# Reading a nanobody interface with a colicin D domain-containing protein

The starting design is a 126-residue nanobody that meets its target, a colicin D domain-containing protein from Actinomycetes, mainly through its CDR2 and CDR3 loops. Structures and binding effects here are plausible, but all are computed and none is measured.

Target sequence, possibly a single domain: MHAADFGVSGPYNKANGQAFIGAVERFMKSPGAIQVRGTFRGQDAIHYVDPDTGLHASFAANGPSVGEYLGGWKSGGDQLTYLLQQGKL

Starting nanobody: QVQLQESGGGLVQAGGSLRLSCAASERTFSDYTMGWFRQGPGKEREFAAAISGRGGSAYYADSVKGRFTISRDNDKNTVYLQMNSLKPDDTAVYYCAALPRNVLGTLNNPNDWLYWGQGTQVTVSS

The predicted pose of the binder on its target:
Amino acid sequence: MHAADFGVSGPYNKANGQAFIGAVERFMKSPGAIQVRGTFRGQDAIHYVDPDTGLHASFAANGPSVGEYLGGWKSGGDQLTYLLQQGKL
Amino acid sequence: QVQLQESGGGLVQAGGSLRLSCAASERTFSDYTMGWFRQGPGKEREFAAAISGRGGSAYYADSVKGRFTISRDNDKNTVYLQMNSLKPDDTAVYYCAALPRNVLGTLNNPNDWLYWGQGTQVTVSS
Repeated sequence: MHAADFGVSGPYNKANGQAFIGAVERFMKSPGAIQVRGTFRGQDAIHYVDPDTGLHASFAANGPSVGEYLGGWKSGGDQLTYLLQQGKL
Repeated sequence: QVQLQESGGGLVQAGGSLRLSCAASERTFSDYTMGWFRQGPGKEREFAAAISGRGGSAYYADSVKGRFTISRDNDKNTVYLQMNSLKPDDTAVYYCAALPRNVLGTLNNPNDWLYWGQGTQVTVSS
């Protein structure tokens, strides 16, 4: 659903899944992304957020799932503000 | 290391305006989210405004939205806070702060911001 926000379009398949992983990794390293500590649906998370585009990618911050991708999309308005100011999704 | 120096504070009547400036001593200024915090008498330091380093996107506390405008000039390593329609409740020491892109933090939490100026007093009289 949100792969297009990272510039990956088309049907689900192995090539598009790997392209999606690559696009998320490139985003995390981009000069526009900042790092935000917070939560994702109550789970401790680290968010990589571009405050100019609204794109984010969130990862588990601790526990047995640490480092796992939790989700990412392009947000705006109040959701983006809340994410940046308080770290909550 | 980033050194920050605020200026532009002073005494102003309610309804008036002030413009604060914060000069930074850093050649990679565009890599920093810049912000303004304020601390009123007997209160904790609170977030007022922030501006992203590259795209210039601005974020505000609810108490100042529509009245304050944050801006930056990356060529001059300077961030500004234009404060309009000032109220006595805006009386505070205003601090400039910097948050590098690779330091984990939220905009609202002053403990997450790495570099701070010494503050400039703004006093709004009735």

Numbering runs sequentially along each chain, without an antibody scheme. Target residues are marked as such; all others are the nanobody's.

CDR2 sits on the target's loops: S52, G55 and S57 hydrogen-bond to target D52, R54 rests on target P31, and Y59 spans target P51 and helix residues L80, T81 and L84. In CDR3, R101 binds around target P31 and L104 covers target strand residues Q35, V36, R37 and I46. G105, L107 and N108 form backbone hydrogen bonds with target Q35, L84 and Q85, respectively. Framework residues F47 and Y60 also meet target Q85.

Each mutant is compared with its parent, the best design so far.

## R54L, Y59S and N102D

What follows from leucine and serine in CDR2, with aspartate in CDR3?

Prediction: Predicted affinity rises, and this mutant becomes the parent. S59 gives up the tyrosine's broad packing and its bond to target P51, but hydrogen-bonds to target Q85. L54 leaves target P31, and position 102 still only grazes target Q35. With several contacts lost, the gain has no clear structural explanation.

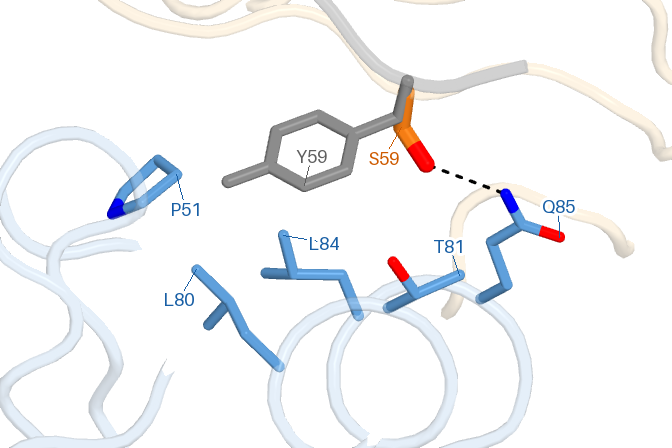
Y59S near target P51, L84 and Q85, with the old side chain gray, the new one orange and target residues blue. Here and below, any dashes link polar atoms that lie close in one sampled model; a bond that most other predictions lack is treated as absent in the text.

## S52F

How does an aromatic ring fare at CDR2 position 52?

Prediction: It is expected to help, and F52 is carried forward. Serine touched target P51 and bonded to target D52; phenylalanine loses that bond but packs against target I34, P51 and L84. Covering this nonpolar patch probably outweighs the loss.

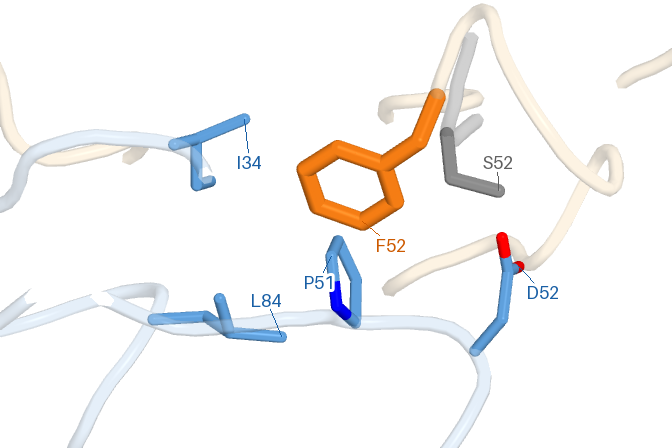
S52F among target I34, P51, D52 and L84.

## R101L, G105Y and L107S

What happens when CDR3 takes on leucine, tyrosine and serine?

Prediction: Predicted affinity falls sharply, and the parent stands. The mutant cannot be placed reliably, so explanations are tentative. Tyrosine may crowd the backbone pairing with target Q35, while serine could hardly replace leucine's packing on target L84 and Q85.

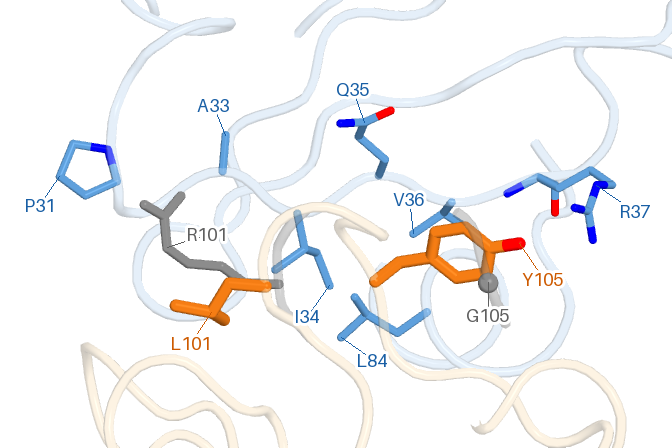
G105Y and R101L laid onto the parent's pose, near target P31 and Q35.

## T106Y

What does a larger side chain do at CDR3 position 106?

Prediction: It is predicted to be tolerated, without displacing the parent. Threonine touched target Q86, whereas tyrosine also reaches target R37 and Q85. There seems to be room, but extra contact with these polar residues brings no evident benefit.

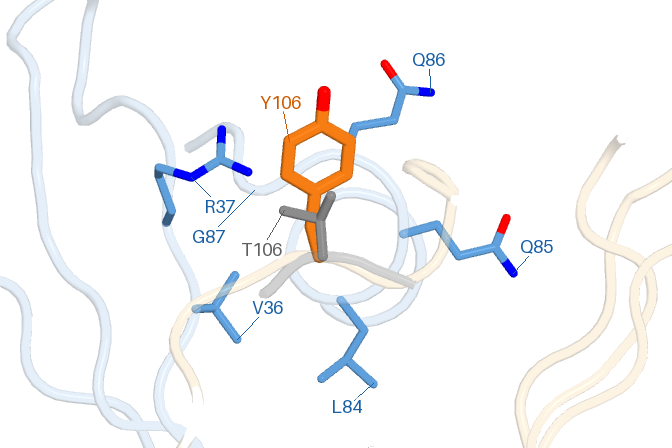
T106Y beside target R37, Q85 and Q86.

## F52V, L54R and L114A

What if positions 52 and 114 shrink while arginine returns to 54?

Prediction: Predicted affinity is about level, so the parent stays. V52 keeps target P51 but releases target I34 and L84, and R101 now packs on target I34. R54 holds target P31 and adds a backbone bond to target D52, so gains may offset losses. Position 114, in CDR3, has no lasting contact either way.

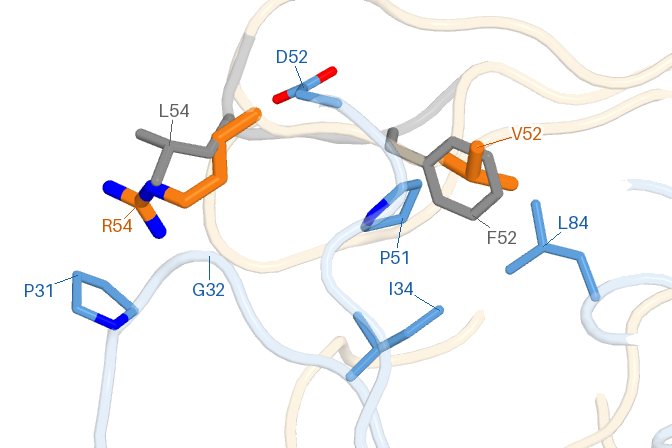
F52V and L54R near target P31, I34, P51 and D52.

## S57H, R101F and L104V

How do rings at 57 and 101 combine with a shorter residue at 104?

Prediction: The combination is expected to hurt and is dropped. H57 gains contact with target P51 but lacks serine's side-chain bond to target D52. F101 loses arginine's bond to target P31, and V104 no longer reaches target I46. Any of these losses could matter.

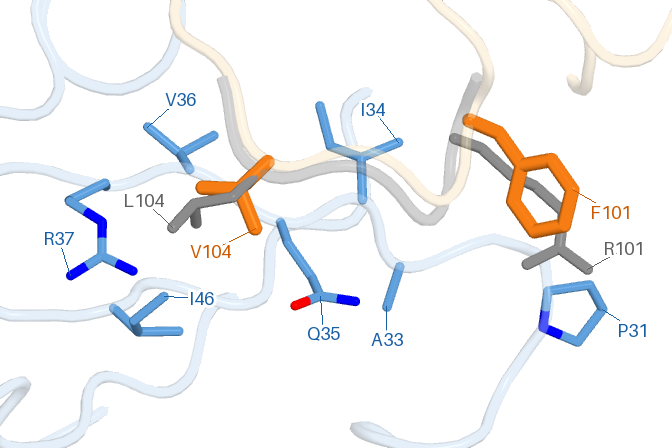
L104V and R101F near target P31, Q35 and I46.

## G55N, G56H and S57F

What comes of enlarging three consecutive CDR2 residues?

Prediction: Predicted affinity falls steeply, leaving the parent in place. F57 packs on target P51, L80 and L84 but abandons serine's hydrogen bonds to target D52. H56 leans on that aspartate, while N55 makes no lasting contact. Replacing the glycines may also strain the turn.

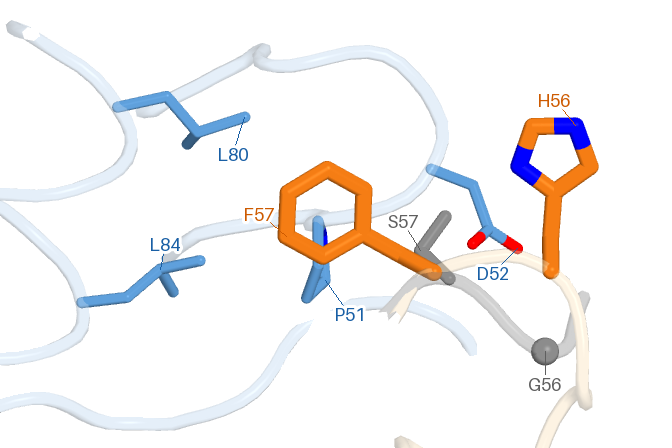
S57F and G56H near target P51, D52, L80 and L84.

## S57K, T106E and N108L

What is the effect of lysine in CDR2, with glutamate and leucine in CDR3?

Prediction: The set is predicted to be damaging and is not kept. K57 forms no salt bridge with target D52 and loses serine's side-chain bond to it, a plausible cost. E106 still touches target Q86, and L108 retains the backbone bond to target Q85 while reaching target Q86.

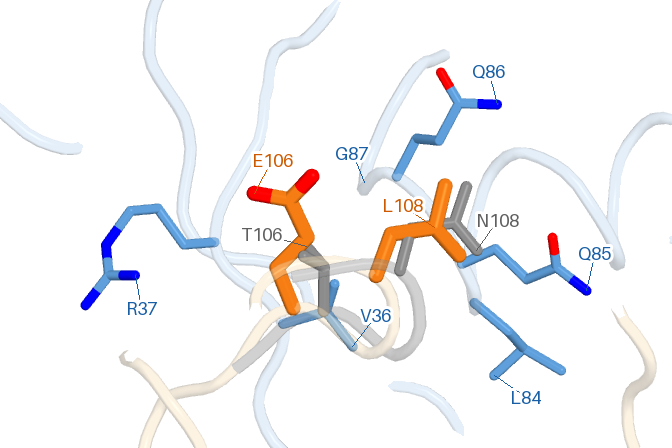
T106E and N108L beside target Q85 and Q86.

## T33I, F52V and N108G

How does isoleucine in CDR1 combine with smaller residues at 52 and 108?

Prediction: Together they are predicted to be advantageous, giving a new parent. Unlike threonine, I33 packs on target I34, which position 52 releases on becoming valine. G108 sheds its side-chain packing but keeps the backbone bond to target Q85. L54 gains target G32 and a backbone bond to target D52, and T106 bonds to the target R37 backbone. Nonpolar coverage may now be better shared, though no single substitution can be credited.

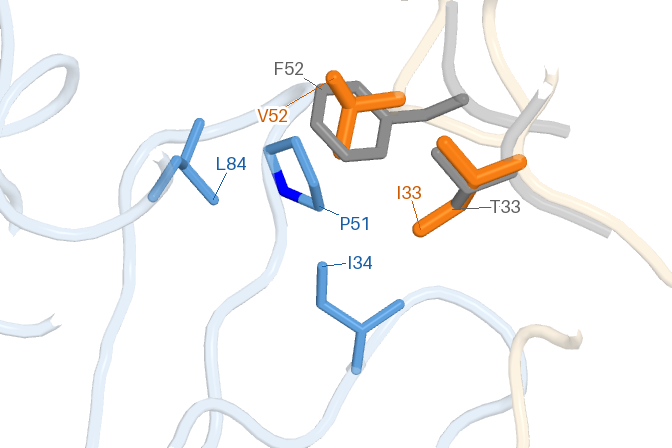
F52V and T33I near target I34, P51 and L84.

## S57Y, S59N and L107T

What do tyrosine and asparagine in CDR2 achieve alongside threonine in CDR3?

Prediction: Predicted affinity falls, and the parent remains. Y57 reaches target L80 and L84 but loses serine's bonds to the target P51 backbone and, through its side chain, to target D52. N59 still bonds to target Q85. T107 trades leucine's packing for another bond to target L84, perhaps a poor exchange beside a nonpolar residue.

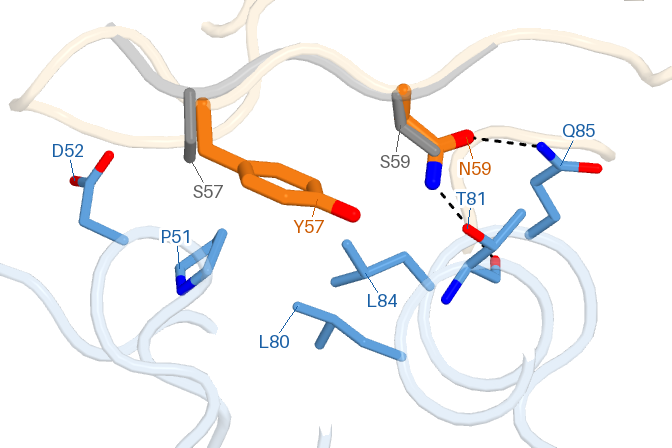
S57Y and S59N near target P51, D52, L84 and Q85.

## V52F

What does phenylalanine do at 52 in this parent?

Prediction: It is expected to hurt, so valine stays. The ring regains target I34 and L84, but L54 loses target G32 and its bond to target D52. Phenylalanine outperformed serine earlier; with I33 now covering target I34, its bulk may be redundant and may shift the loop.

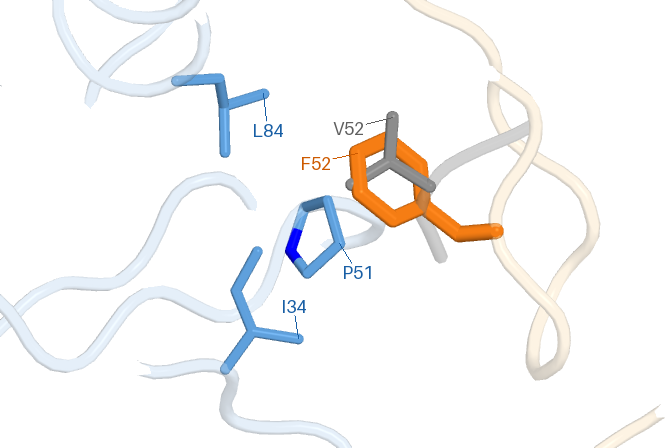
V52F among target I34, P51 and L84.

## V52Y, G55R and L104D

What results from tyrosine and arginine in CDR2, plus aspartate in CDR3?

Prediction: A large fall in predicted affinity leaves the parent unchanged. Y52 adds contact with target L84, and R55 packs on target D52. D104 forms a salt bridge with target R37 but gives up target V36 and I46. The charge pair may not repay that lost nonpolar packing, although the CDR2 substitutions could also contribute.

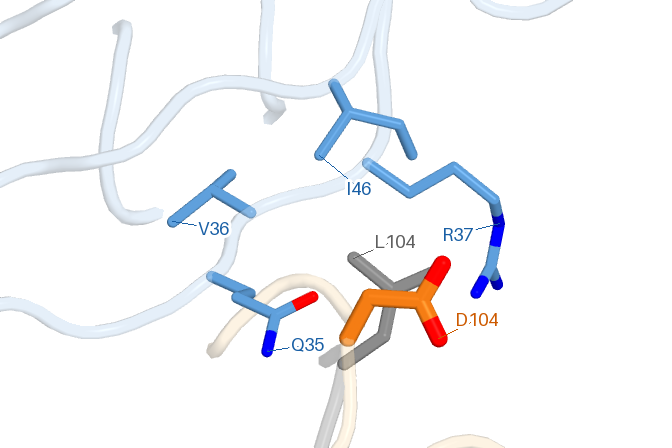
L104D near target Q35, V36, R37 and I46.

## G53F

What happens when CDR2 glycine 53 becomes phenylalanine?

Prediction: This is predicted to be severely damaging, and glycine stays. Where glycine only brushed the target, the ring packs on target G32 and P51. Its neighbour L54 loses its hold on target P31, G32 and D52, suggesting that the added bulk displaces the loop.

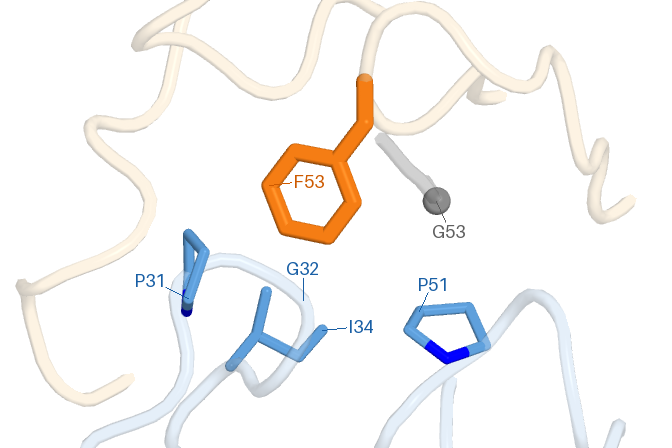
G53F near target G32 and P51, with the parent laid onto the mutant's pose.

## L54D

How does an acidic side chain fare at CDR2 position 54?

Prediction: It is expected to hurt greatly, so leucine stays. D54 keeps the backbone bond to target D52 but loses the packing on target P31 and G32. A short acid probably covers this surface poorly and may repel target D52, neither of which would trouble leucine or arginine.

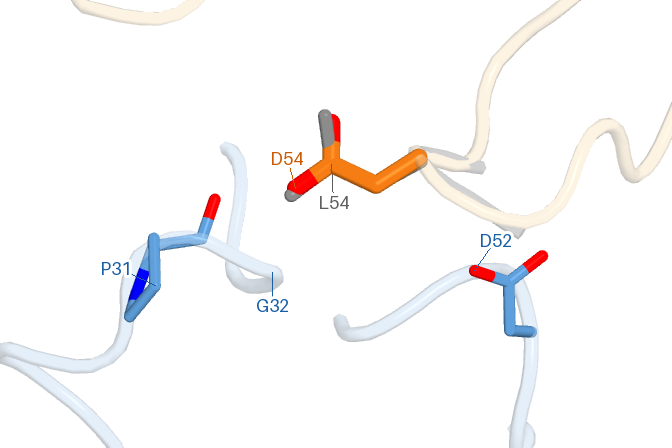
L54D beside target P31, G32 and D52.

## V52A, G105Q and L107P

What follows from alanine in CDR2, with glutamine and proline in CDR3?

Prediction: Predicted affinity plunges, and the parent is retained. No trustworthy binding arrangement emerges. Proline lacks the amide hydrogen that backbone pairing with target L84 may need, glutamine could crowd target Q35, and alanine offers target P51 less surface.

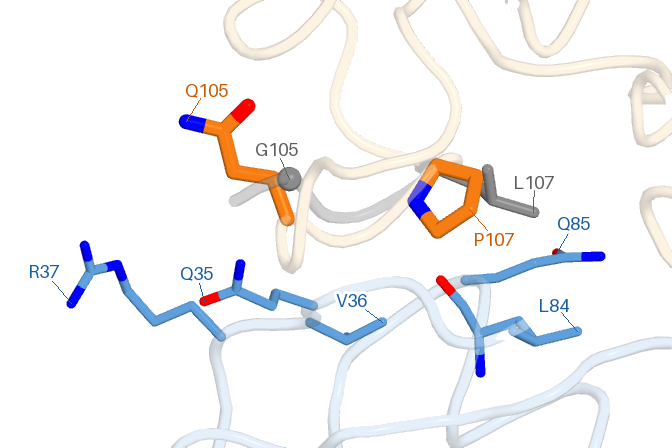
G105Q and L107P laid onto the parent's pose, near target Q35, L84 and Q85.

## S57A, T106D and L107A

What if alanines occupy 57 and 107, with aspartate at 106?

Prediction: The set is predicted to be highly damaging and is discarded. The mutant's position on the target is uncertain. It lacks the hydroxyl that bonded to target D52 and the leucine that covered target L84, possibly weakening both loops at once; the role of D106 is unresolved.

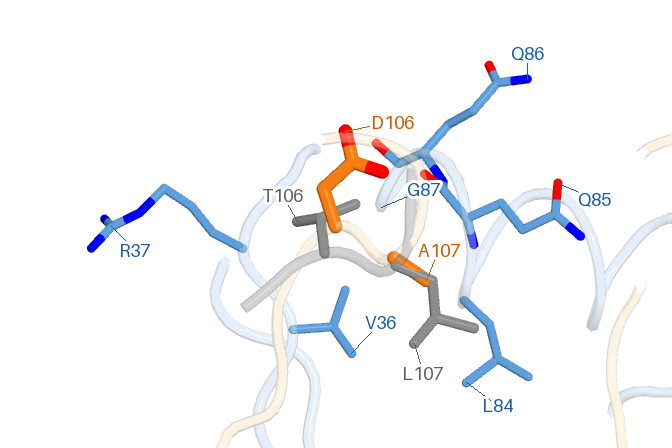
T106D and L107A laid onto the parent's pose, near target R37, L84 and Q85.

## L54G, S59Y and D102T

How does restoring tyrosine 59 combine with glycine at 54 and threonine at 102?

Prediction: Predicted affinity falls a long way, and the parent holds. G54 cannot supply leucine's packing on target P31 and G32. Y59 recovers target P51, L80 and L84 but loses serine's bond to target Q85, while T102 remains peripheral. As with L54D, uncovering the target loop may be costly.

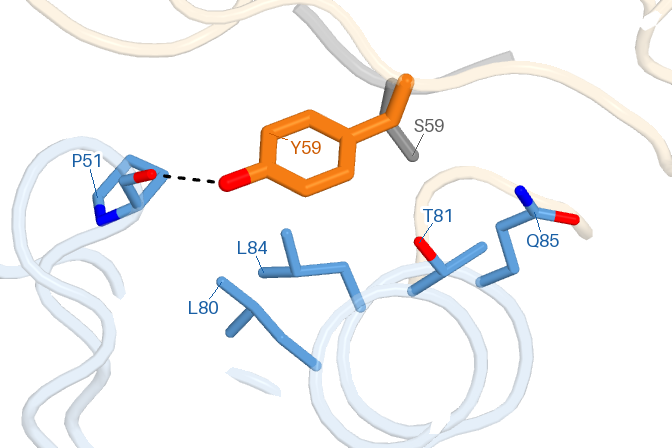
S59Y near target P51, L80, L84 and Q85.

## G55S, S59Y and G108D

What does tyrosine 59 do alongside serine at 55 and aspartate at 108?

Prediction: This combination is expected to hurt and is not adopted. S55 adds a bond to target D52, and D108 packs on target Q85. Y59 again exchanges the bond to target Q85 for broad packing, and T106 loses its bond to target R37. The added contacts do not explain the decline.

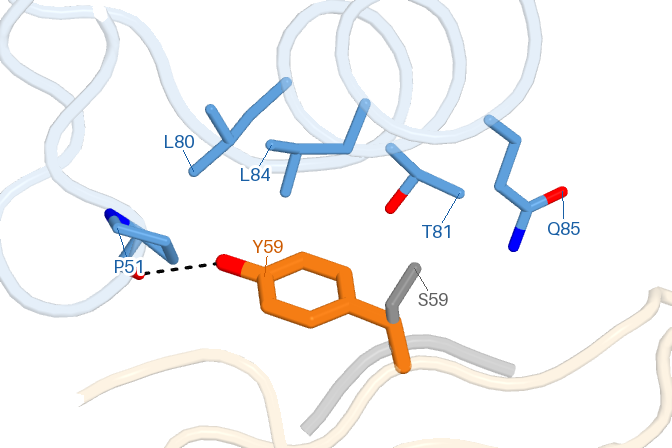
S59Y beside target P51, T81, L84 and Q85.

## L54I, G56A and S57P

How does CDR2 respond to isoleucine, alanine and proline?

Prediction: Predicted affinity drops heavily, so the parent stays. I54 keeps target G32 but loses target P31, and A56, like glycine, only skims target D52. With neither hydroxyl nor amide hydrogen, P57 loses all of serine's bonds to target P51 and D52, a likely cause.

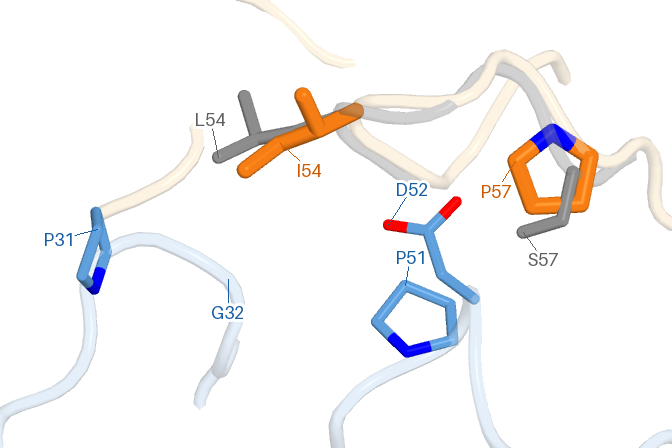
L54I and S57P near target P31, G32, P51 and D52.

## The final design and what the target wants

The best design overall is the T33I, F52V, N108G mutant. Relative to the start it carries T33I, S52V, R54L, Y59S, N102D and N108G. Its predicted affinity is much higher, and its interface is modelled with confidence.

Final sequence: QVQLQESGGGLVQAGGSLRLSCAASERTFSDYIMGWFRQGPGKEREFAAAIVGLGGSASYADSVKGRFTISRDNDKNTVYLQMNSLKPDDTAVYYCAALPRDVLGTLGNPNDWLYWGQGTQVTVSS

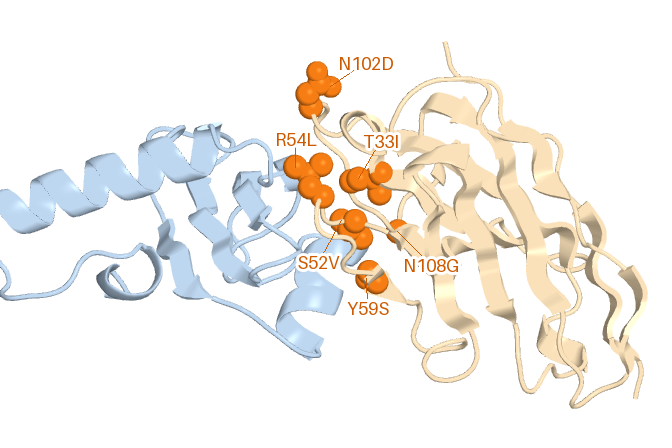
The final complex, with the target pale blue, the nanobody pale orange and side chains that differ from the start as orange spheres.

Around the target's loops, the predictions favor a compact CDR2: glycine at 53, leucine at 54 to cover target P31 and G32, and serine at 57 to hydrogen-bond with target P51 and D52. Target I34 and P51 suit nonpolar partners, here I33 and V52, with S59 bonding to target Q85 nearby.

Along the target's strand and helix, they favor leucines at 104 and 107 for packing, with G105, L107 and G108 pairing backbone to backbone. Position 106 has room for threonine or tyrosine. The preferences at 57, 104, 105 and 107 are less certain, since those positions only changed in combination.

The predictions argue against bulk at 53, an acid at 54 and an aromatic ring at 52 once I33 is present. They also discourage proline where the backbone forms hydrogen bonds, and adding contacts at the expense of the S57 bonds or the leucine packing.